# Mutations in a minibinder against a pseudouridine synthase

The target is 23S rRNA pseudouridine1911/1915/1917 synthase from Cyclonatronum.

Target sequence: MFTPLPEIIHEDADLIVLSKPAGMPVEFNPFSERSLQDFVADHCGHGIHIKTGPGVVHRLDKVTSGLVVMAKKPSILKQLNADFAERRVEKIYHLRVTGTPEPAAATLTHELEKDDLARKAVILPRKTRNSKTAILHYTTEPSPPSESSSQKSGEHPNTSLLRISLETGRYHQIRAQLAAMGHPILGDTTYGGPEAARVMLHCSGLVIRHPKTGKLLRLNSPAPF

Starting binder: MKKFTKEEYEEIYEEMKEEYENLLDGMDPDESDQKAIQEFQKRIYEVFYLDPKTGKLKPRNLR

Computed backbone of the complex, before any changes:
């Protein structure tokens, strides 16, 4: 069994952006075979000027595919950390869910708490001391041009492709919020989604300001589903 | 300094693997998440060491 290799989307002397395959962890994990961080370390070699290796500023769940940014220099890592922490980064996800959400576009706001024993996020009816506010905006995409190939719809009838703009990035947030709406993600059996070849969740867009040049980087990785 | 059998290390390994993988899930870890990850890394290396030749965890005090 082979995990696809990461795709390099953008690279300069200061940072690298990749599209991570599903099933690969972002950062080094001594229990796992290979992470995206390991791939970047091997690819960049001496181009990494951070003692602990490529600078991880954000993550995706292991099951999630899509865009990840890593820093090559300590000053870049520091600025990117600040930008992600202060929500100065725009993050877009695409995902496939059961059914057709109504309304076709909305903002979902929930209180989430991590259940460590179940290894799941739980939606709470009210704020608690341990809950975290989770906010996302979704729109339902029209049937994509890939529907001209006709076979995708037949595999998972009555599904919808959603575009999500994240305001927050809580533990399992998208997965929990969509399931709570009654529209779990395909492949996300932990949250009640039907079985599929993968969890159909992909980080398809990032907009970041380059820490050195100040230029806006608009990064795209189309969902493979 | 506590010594464990091979079987005990295998059980600890699998338990720590599951817990650590779950800690690494999440998209935008906050300061408390980062601290939990760092504290767990210390616990891993109290029990295991990372073999530089293989890149694999090995037990520190095998009985």
């Amino acid at each position: 069994m082979f995990t696809p290799l990461p795709e390099i989307i953008h690279e300069d002397a200061d940072l690298i952006v990749l599209s991570k395959p599903a099933g690969m962890p972002v950062e080094f994990n001594p229990f796992s075979e290979r992470s995206l961080q390991d791939f970047v370390a091997d690819h960049c070699g001496h181009g990494i000027h951070i003692k602990t290796g490529p600078g991880v500023v954000h993550r995706l769940d292991k099951v999630t595919s899509g865009l990840v940014v890593m820093a090559k220099k300590p000053s870049i890592l520091k600025q990117l950390n600040a930008d992600f922490a202060e929500r100065r980064v725009e993050k877009i996800y695409h995902l496939r869910v059961t059914g057709t959400p109504e309304p076709a576009a909305a903002t979902l706001t929930h209180e989430l708490e991590k259940d460590d024993l179940a290894r799941k996020a739980v939606i709470l009816p009210r704020k608690t001391r341990n809950s975290k506010t989770a906010i996302l905006h979704y729109t339902t995409e029209p049937s994509p041009p890939s529907e001209s190939s006709s076979q995708k719809s037949g595999e998972h009838p009555n599904t919808s492709l959603l575009r999500i703009s994240l305001e927050t990035g809580r533990y399992h947030q998208i997965r929990a919020q969509l399931a709570a709406m009654g529209h779990p993600i395909l492949g996300d059996t932990t949250y009640g989604g039907p079985e599929a070849a993968r969890v159909m969740l992909h980080c398809s867009g990032l907009v970041i300001r380059h820490p050195k040049t100040g230029k806006l980087l608009r990064l795209n990785s189309p969902a493979p589903f | 300094m506590k010594k464990f059998t091979k079987e005990e290390y295998e059980e600890i390994y699998e338990e720590m693997k599951e817990e650590y993988e779950n800690l690494l899930d999440g998209m935008d870890p906050d300061e408390s998440d980062q601290k939990a990850i760092q504290e767990f890394q210390k616990r891993i290396y109290e029990v295991f060491y990372l073999d530089p030749k293989t890149g694999k965890l090995k037990p520190r005090n095998l009985r």

All structures and binding changes here are computed predictions, not laboratory measurements.

## Lys17Tyr

Binder Lys17, in the first helix, lies against target Phe31. With tyrosine there, computed binding drops sharply, and no reliable pose emerges. The ring may be too bulky for a spot that suits a flexible chain.

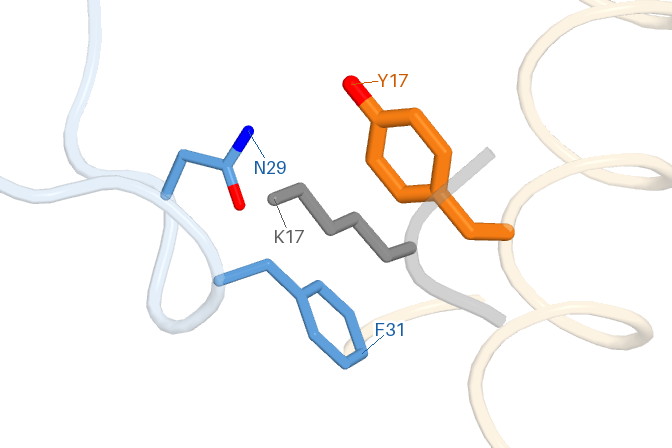
Lys17Tyr near target Asn29 and Phe31, with the old side chain gray, the new one orange and target residues blue. Only one of the repeated predictions is pictured each time, with dashes for its possible hydrogen bonds; a bond that most other predictions lack is treated as absent in the text.

## Met16Leu/Glu18Trp/Met27Gln

In the binder's first helix, Met16 touches target Phe31 and Glu18 forms a salt bridge with target Arg119. Loop residue Met27 nestles among target Tyr93, Leu166, Gly169 and Ile174. The modelled interaction gets weaker. Leu16 retains Phe31, Trp18 trades the bridge for contact with target Leu117 and Arg119, and Gln27 keeps only a backbone hydrogen bond to target Arg59. Lost hydrophobic burial is a plausible cause, though not isolated.

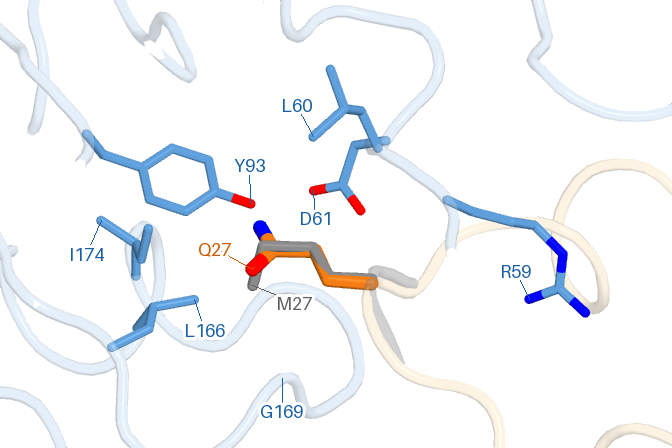
Met27Gln with target Tyr93, Leu166, Gly169 and Ile174.

## Gln34His

Binder Gln34, in the second helix, has no lasting contact with the target. Histidine is expected to help, and this design becomes the parent. The ring rests on target Val56 and Leu77 and hydrogen-bonds to target Asn81, probably suiting a patch that is both greasy and polar. The pose also shifts, giving binder Tyr20, Glu21 and Asn22 new hydrogen bonds to the target's Phe28 backbone, Asn29 and Arg119, respectively.

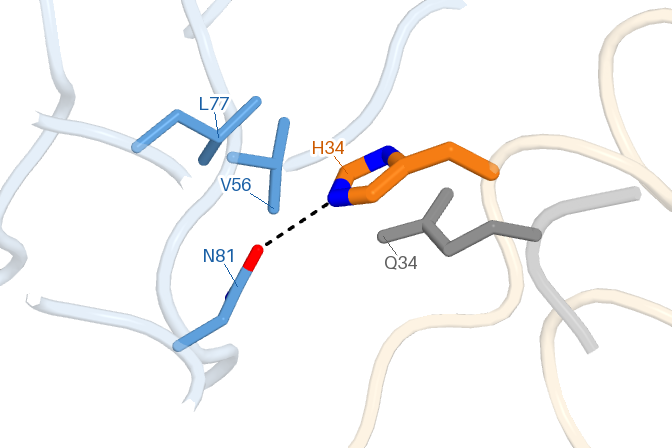
Gln34His with target Val56, Leu77 and Asn81.

## Asp25Ser/Pro29Gly/Asp30Arg

Binder Asp25, late in the first helix, pairs with target Arg119. In the binder's loop, Pro29 contacts target Arg59, Gly169 and Arg170, while Asp30 touches target Phe84 and pairs with target Lys91. The combination is far inferior by the predicted score. Ser25 hydrogen-bonds to target Lys114, but both salt bridges vanish, Gly29 only grazes Gly169, and Arg30 approaches target Lys132. Charge repulsion and a floppier loop may both contribute.

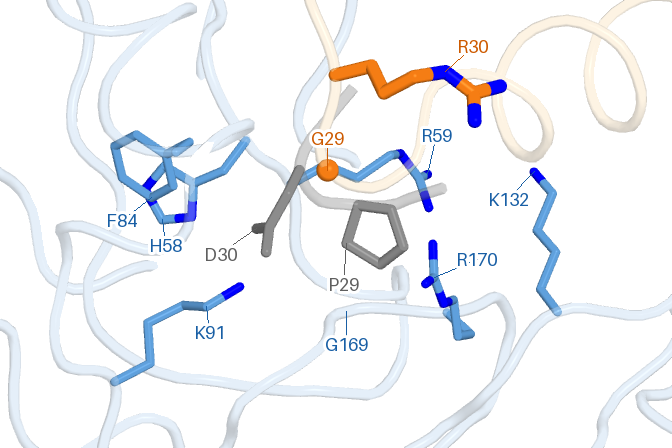
Asp30Arg and Pro29Gly with target Arg59, Phe84, Lys91 and Lys132.

## Phe40Met

Binder Phe40, in the second helix, makes no consistent target contact. Computed binding goes down with methionine, which makes none either. The pose moves and sheds the hydrogen bonds that binder residues 20 to 22 had gained, suggesting an indirect effect through the binder's own packing.

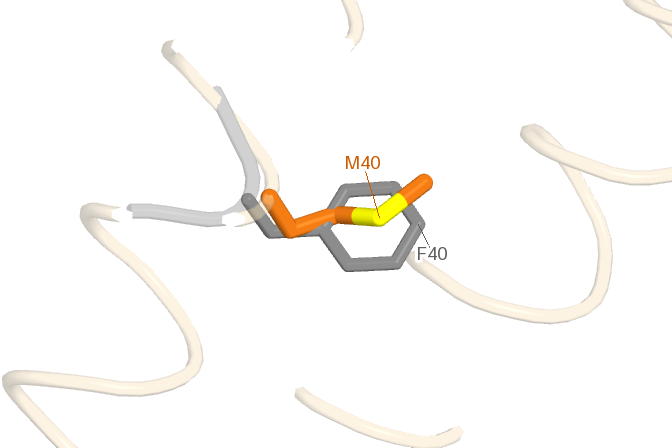
Phe40Met, with no target residue close enough to draw.

## Gln38Met

Binder Gln38, in the second helix, touches target Thr52. The mutation leaves predicted binding about level, so the parent stays. Met38 loses Thr52 while binder Glu31 gains a salt bridge to target Lys132; the Thr52 contact seems dispensable.

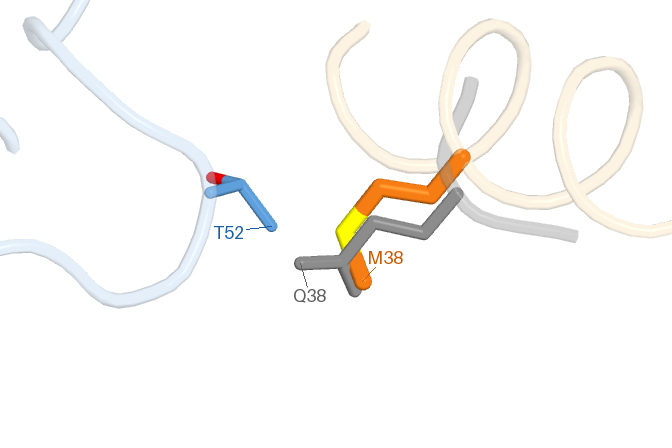
Gln38Met beside target Thr52.

## Gln41Leu

Further along that helix, binder Gln41 only brushes target Phe28. The modelled interaction gets stronger, and Leu41 is carried forward. It settles against target Phe28 and Pro30, nonpolar surfaces that presumably suit leucine better than an amide.

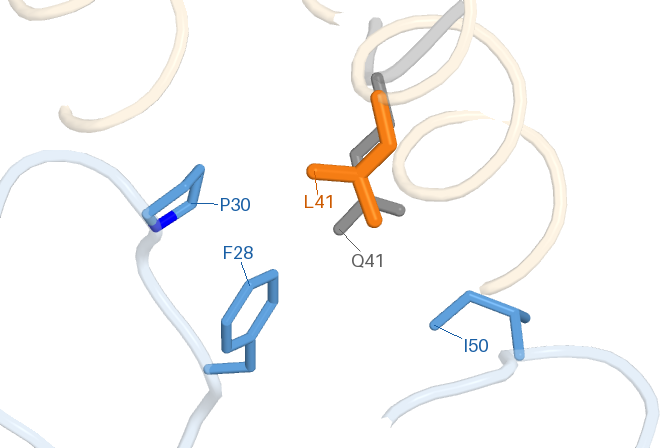
Gln41Leu with target Phe28, Pro30 and Ile50.

## Leu24Ser

Binder Leu24, in the first helix, leans on target Glu27. Serine is expected to hurt badly. Its backbone hydrogen-bonds to target Arg59, but the Glu27 contact disappears and the pose shifts, breaking the bond from binder Glu21 to target Asn29. Leucine's bulk probably helps seat the helix.

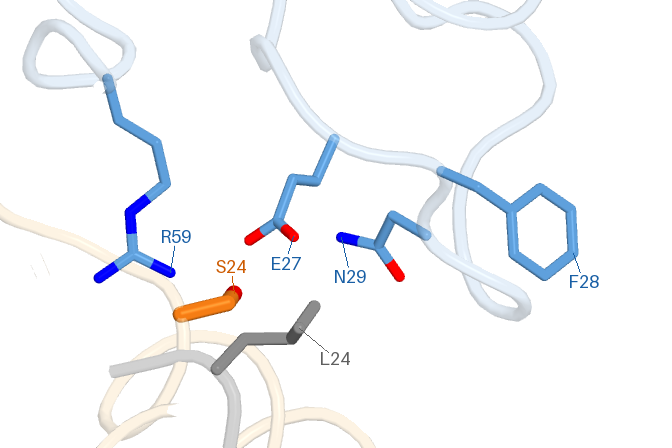
Leu24Ser with target Glu27, Asn29 and Arg59.

## Glu14Lys

Binder Glu14, in the first helix, has no stable target partner. Reversing its charge makes little difference to computed binding, and the parent is retained. Lys14 finds no partner either, which likely explains the tolerance.

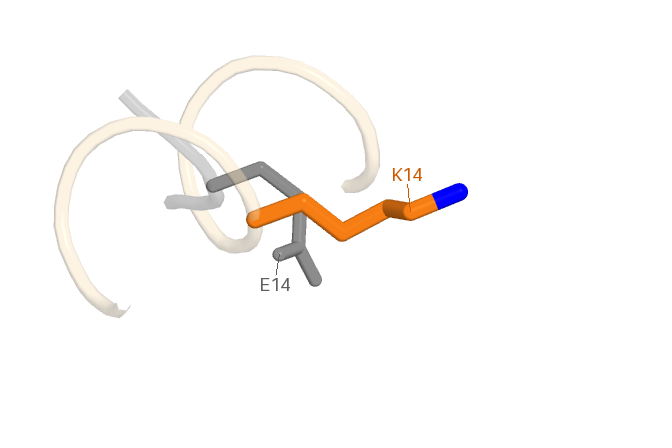
Glu14Lys, with no target residue within drawing range.

## Glu18Thr/Asn22His/Asp30Ser

Binder Glu18 and Asn22 both engage target Arg119, and binder Asp30 contacts target Phe84 and Lys91. The modelled interaction holds roughly steady, and the mutations are not kept. Thr18 and Ser30 lose their partners, and His22 just skims target Lys114 and Asp116. In the shifted pose, a new salt bridge from binder Asp25 to Lys114 may compensate.

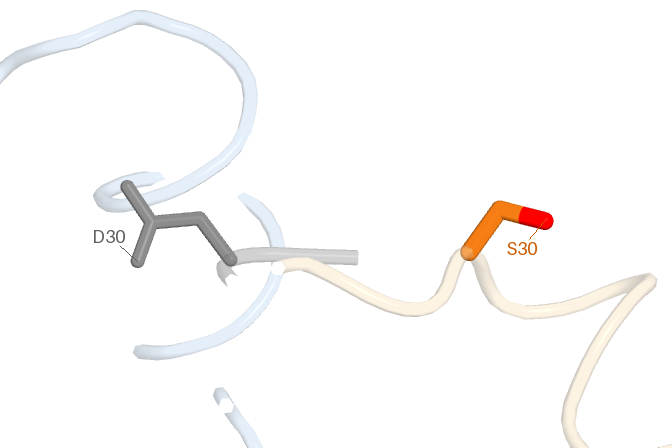
Asp30Ser, with no target residue near enough to show.

## Glu21Asp/Asp28Glu/Ile37Met

Binder Glu21 hydrogen-bonds to target Asn29, and Ile37, in the binder's second helix, grazes target Glu27. Loop residue Asp28 contacts target Arg59, Lys132, Arg170 and Tyr171. Computed binding falls steeply. Asp21 keeps Asn29 and Met37 meets Glu27 more fully, but Glu28 switches to target Lys91 and Gly169. The pose shifts, and binder Tyr20 loses its bond to the target's Phe28 backbone. The longer acid may displace the loop, although any of the mutations could be responsible.

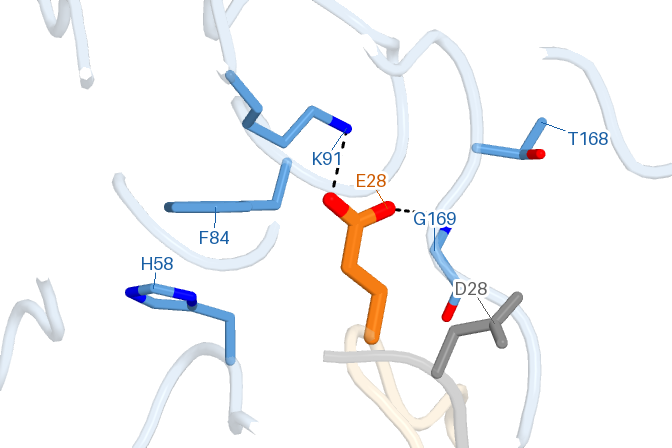
Asp28Glu with target Phe84, Lys91 and Gly169.

## Glu18Ala/Ser32Val/Phe40Met

Binder Glu18 pairs with target Arg119, loop residue Ser32 lightly touches target Val56 and Asn81, and binder Phe40 has no steady partner. This design is superior by the predicted score and becomes the parent. Val32 fits against target Val56 and His58, while Ala18 and Met40 make no lasting contact, and binder Leu41 lets go of target Phe28. Valine's added nonpolar surface is a likely contributor, since Phe40Met alone was unfavorable in an earlier parent, but no design tests it separately.

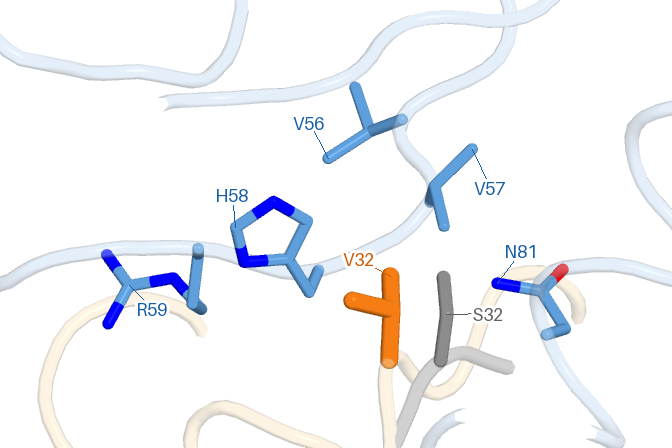
Ser32Val with target Val56, His58 and Asn81.

## Pro29Glu

Binder Pro29 lies against target Arg59 and Arg170, with a backbone hydrogen bond to the former. Predicted binding is essentially unchanged, so proline stays. Glu29 preserves that bond and adds others to target Gly169 and Tyr93, but repulsion from nearby target Asp61 may cancel the gain.

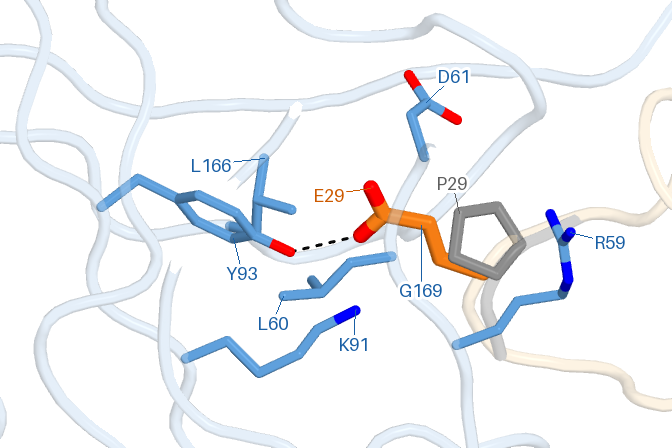
Pro29Glu with target Arg59, Asp61, Tyr93 and Gly169.

## Tyr20Asp/Leu24Phe/Asp25Phe

Binder Tyr20 covers target Asn29, Pro30 and Phe31 and hydrogen-bonds to the target's Phe28 backbone. Binder Leu24 contacts target Glu27 and Arg59, while binder Asp25 hardly reaches the target. Together the mutations are expected to hurt. Phe24 retains Glu27, and Phe25 spreads over target Lys114, Asp115, Asp116, Arg119 and Tyr171. Asp20 still reaches Asn29 and Phe31 but loses Phe28 and Pro30. A ring on mostly charged surface may not repay the loss of tyrosine's fit.

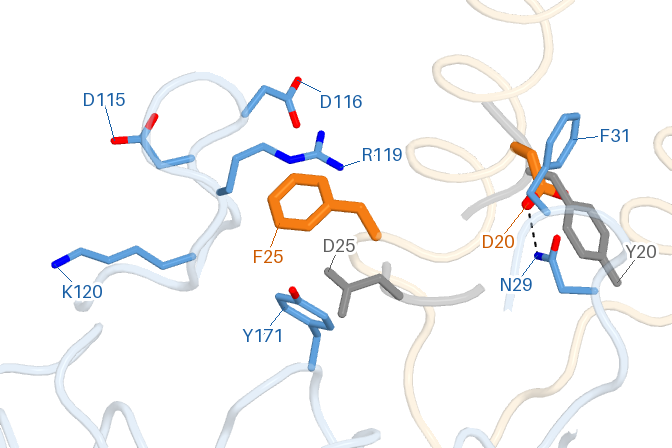
Asp25Phe and Tyr20Asp with target Asn29, Phe31, Arg119 and Tyr171.

## Lys17Arg

Binder Lys17 still rests on target Phe31. With arginine, the modelled interaction is about as strong, and the parent stands. Arg17 keeps the contact, probably because it is also long and flexible, unlike tyrosine.

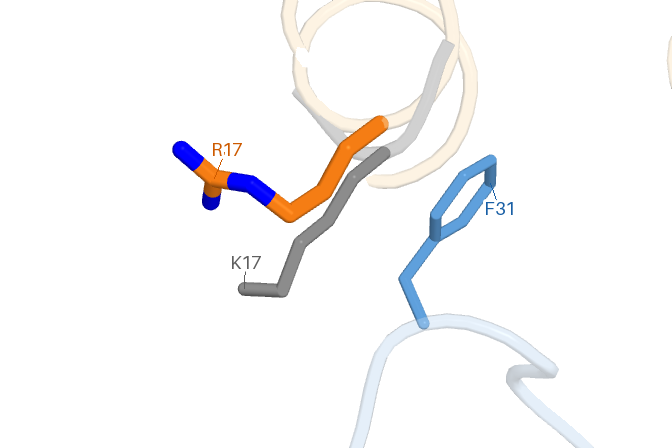
Lys17Arg beside target Phe31.

## The resulting design

The best design carries Glu18Ala/Ser32Val/Gln34His/Phe40Met/Gln41Leu. Its computed binding is far above that of the starting binder, and its interface is confidently predicted.

Final binder: MKKFTKEEYEEIYEEMKAEYENLLDGMDPDEVDHKAIQEMLKRIYEVFYLDPKTGKLKPRNLR

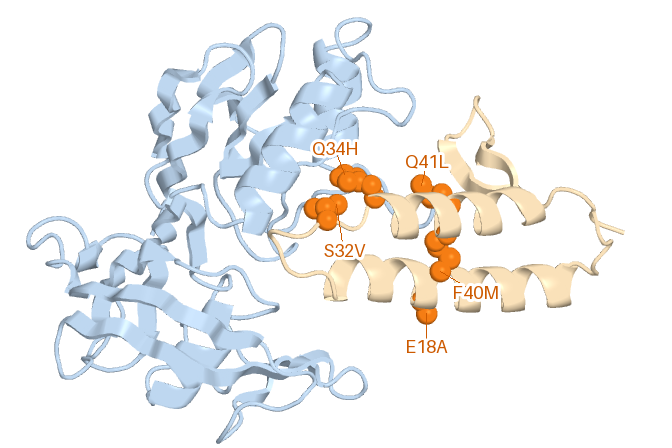
The final complex, with the target pale blue, the binder pale orange and the mutated side chains as orange spheres.

## What this target wants

The predictions favor covering the target's Phe28 to Phe31 loop with nonpolar surface, supplied by binder Tyr13, Met16, Tyr20, Leu41, Ile44 and Leu57, alongside a flexible lysine or arginine at 17. They also favor leucine's bulk at binder position 24, against target Glu27. At the target's Val56, Leu77 and Asn81 patch, binder His34 offers both a ring and a hydrogen bond, with Val32 a probable helper.

The binder's loop runs along target Arg59, and its Asp28 and Asp30 complement target Lys132 and Lys91, although the Asp30 bridge appears expendable. Binder positions 14 and 38 tolerate the changes tried, position 29 accepts glutamate, and position 18 needs no acid.

In the binder, the predictions argue against tyrosine at 17 and serine at 24. Less certainly, because these came in combinations, they discourage aspartate at 20, glutamine at 27, glutamate at 28, glycine at 29 and arginine at 30. Even position 40, which has no steady target contact, calls for care, because mutating it can move the modelled pose.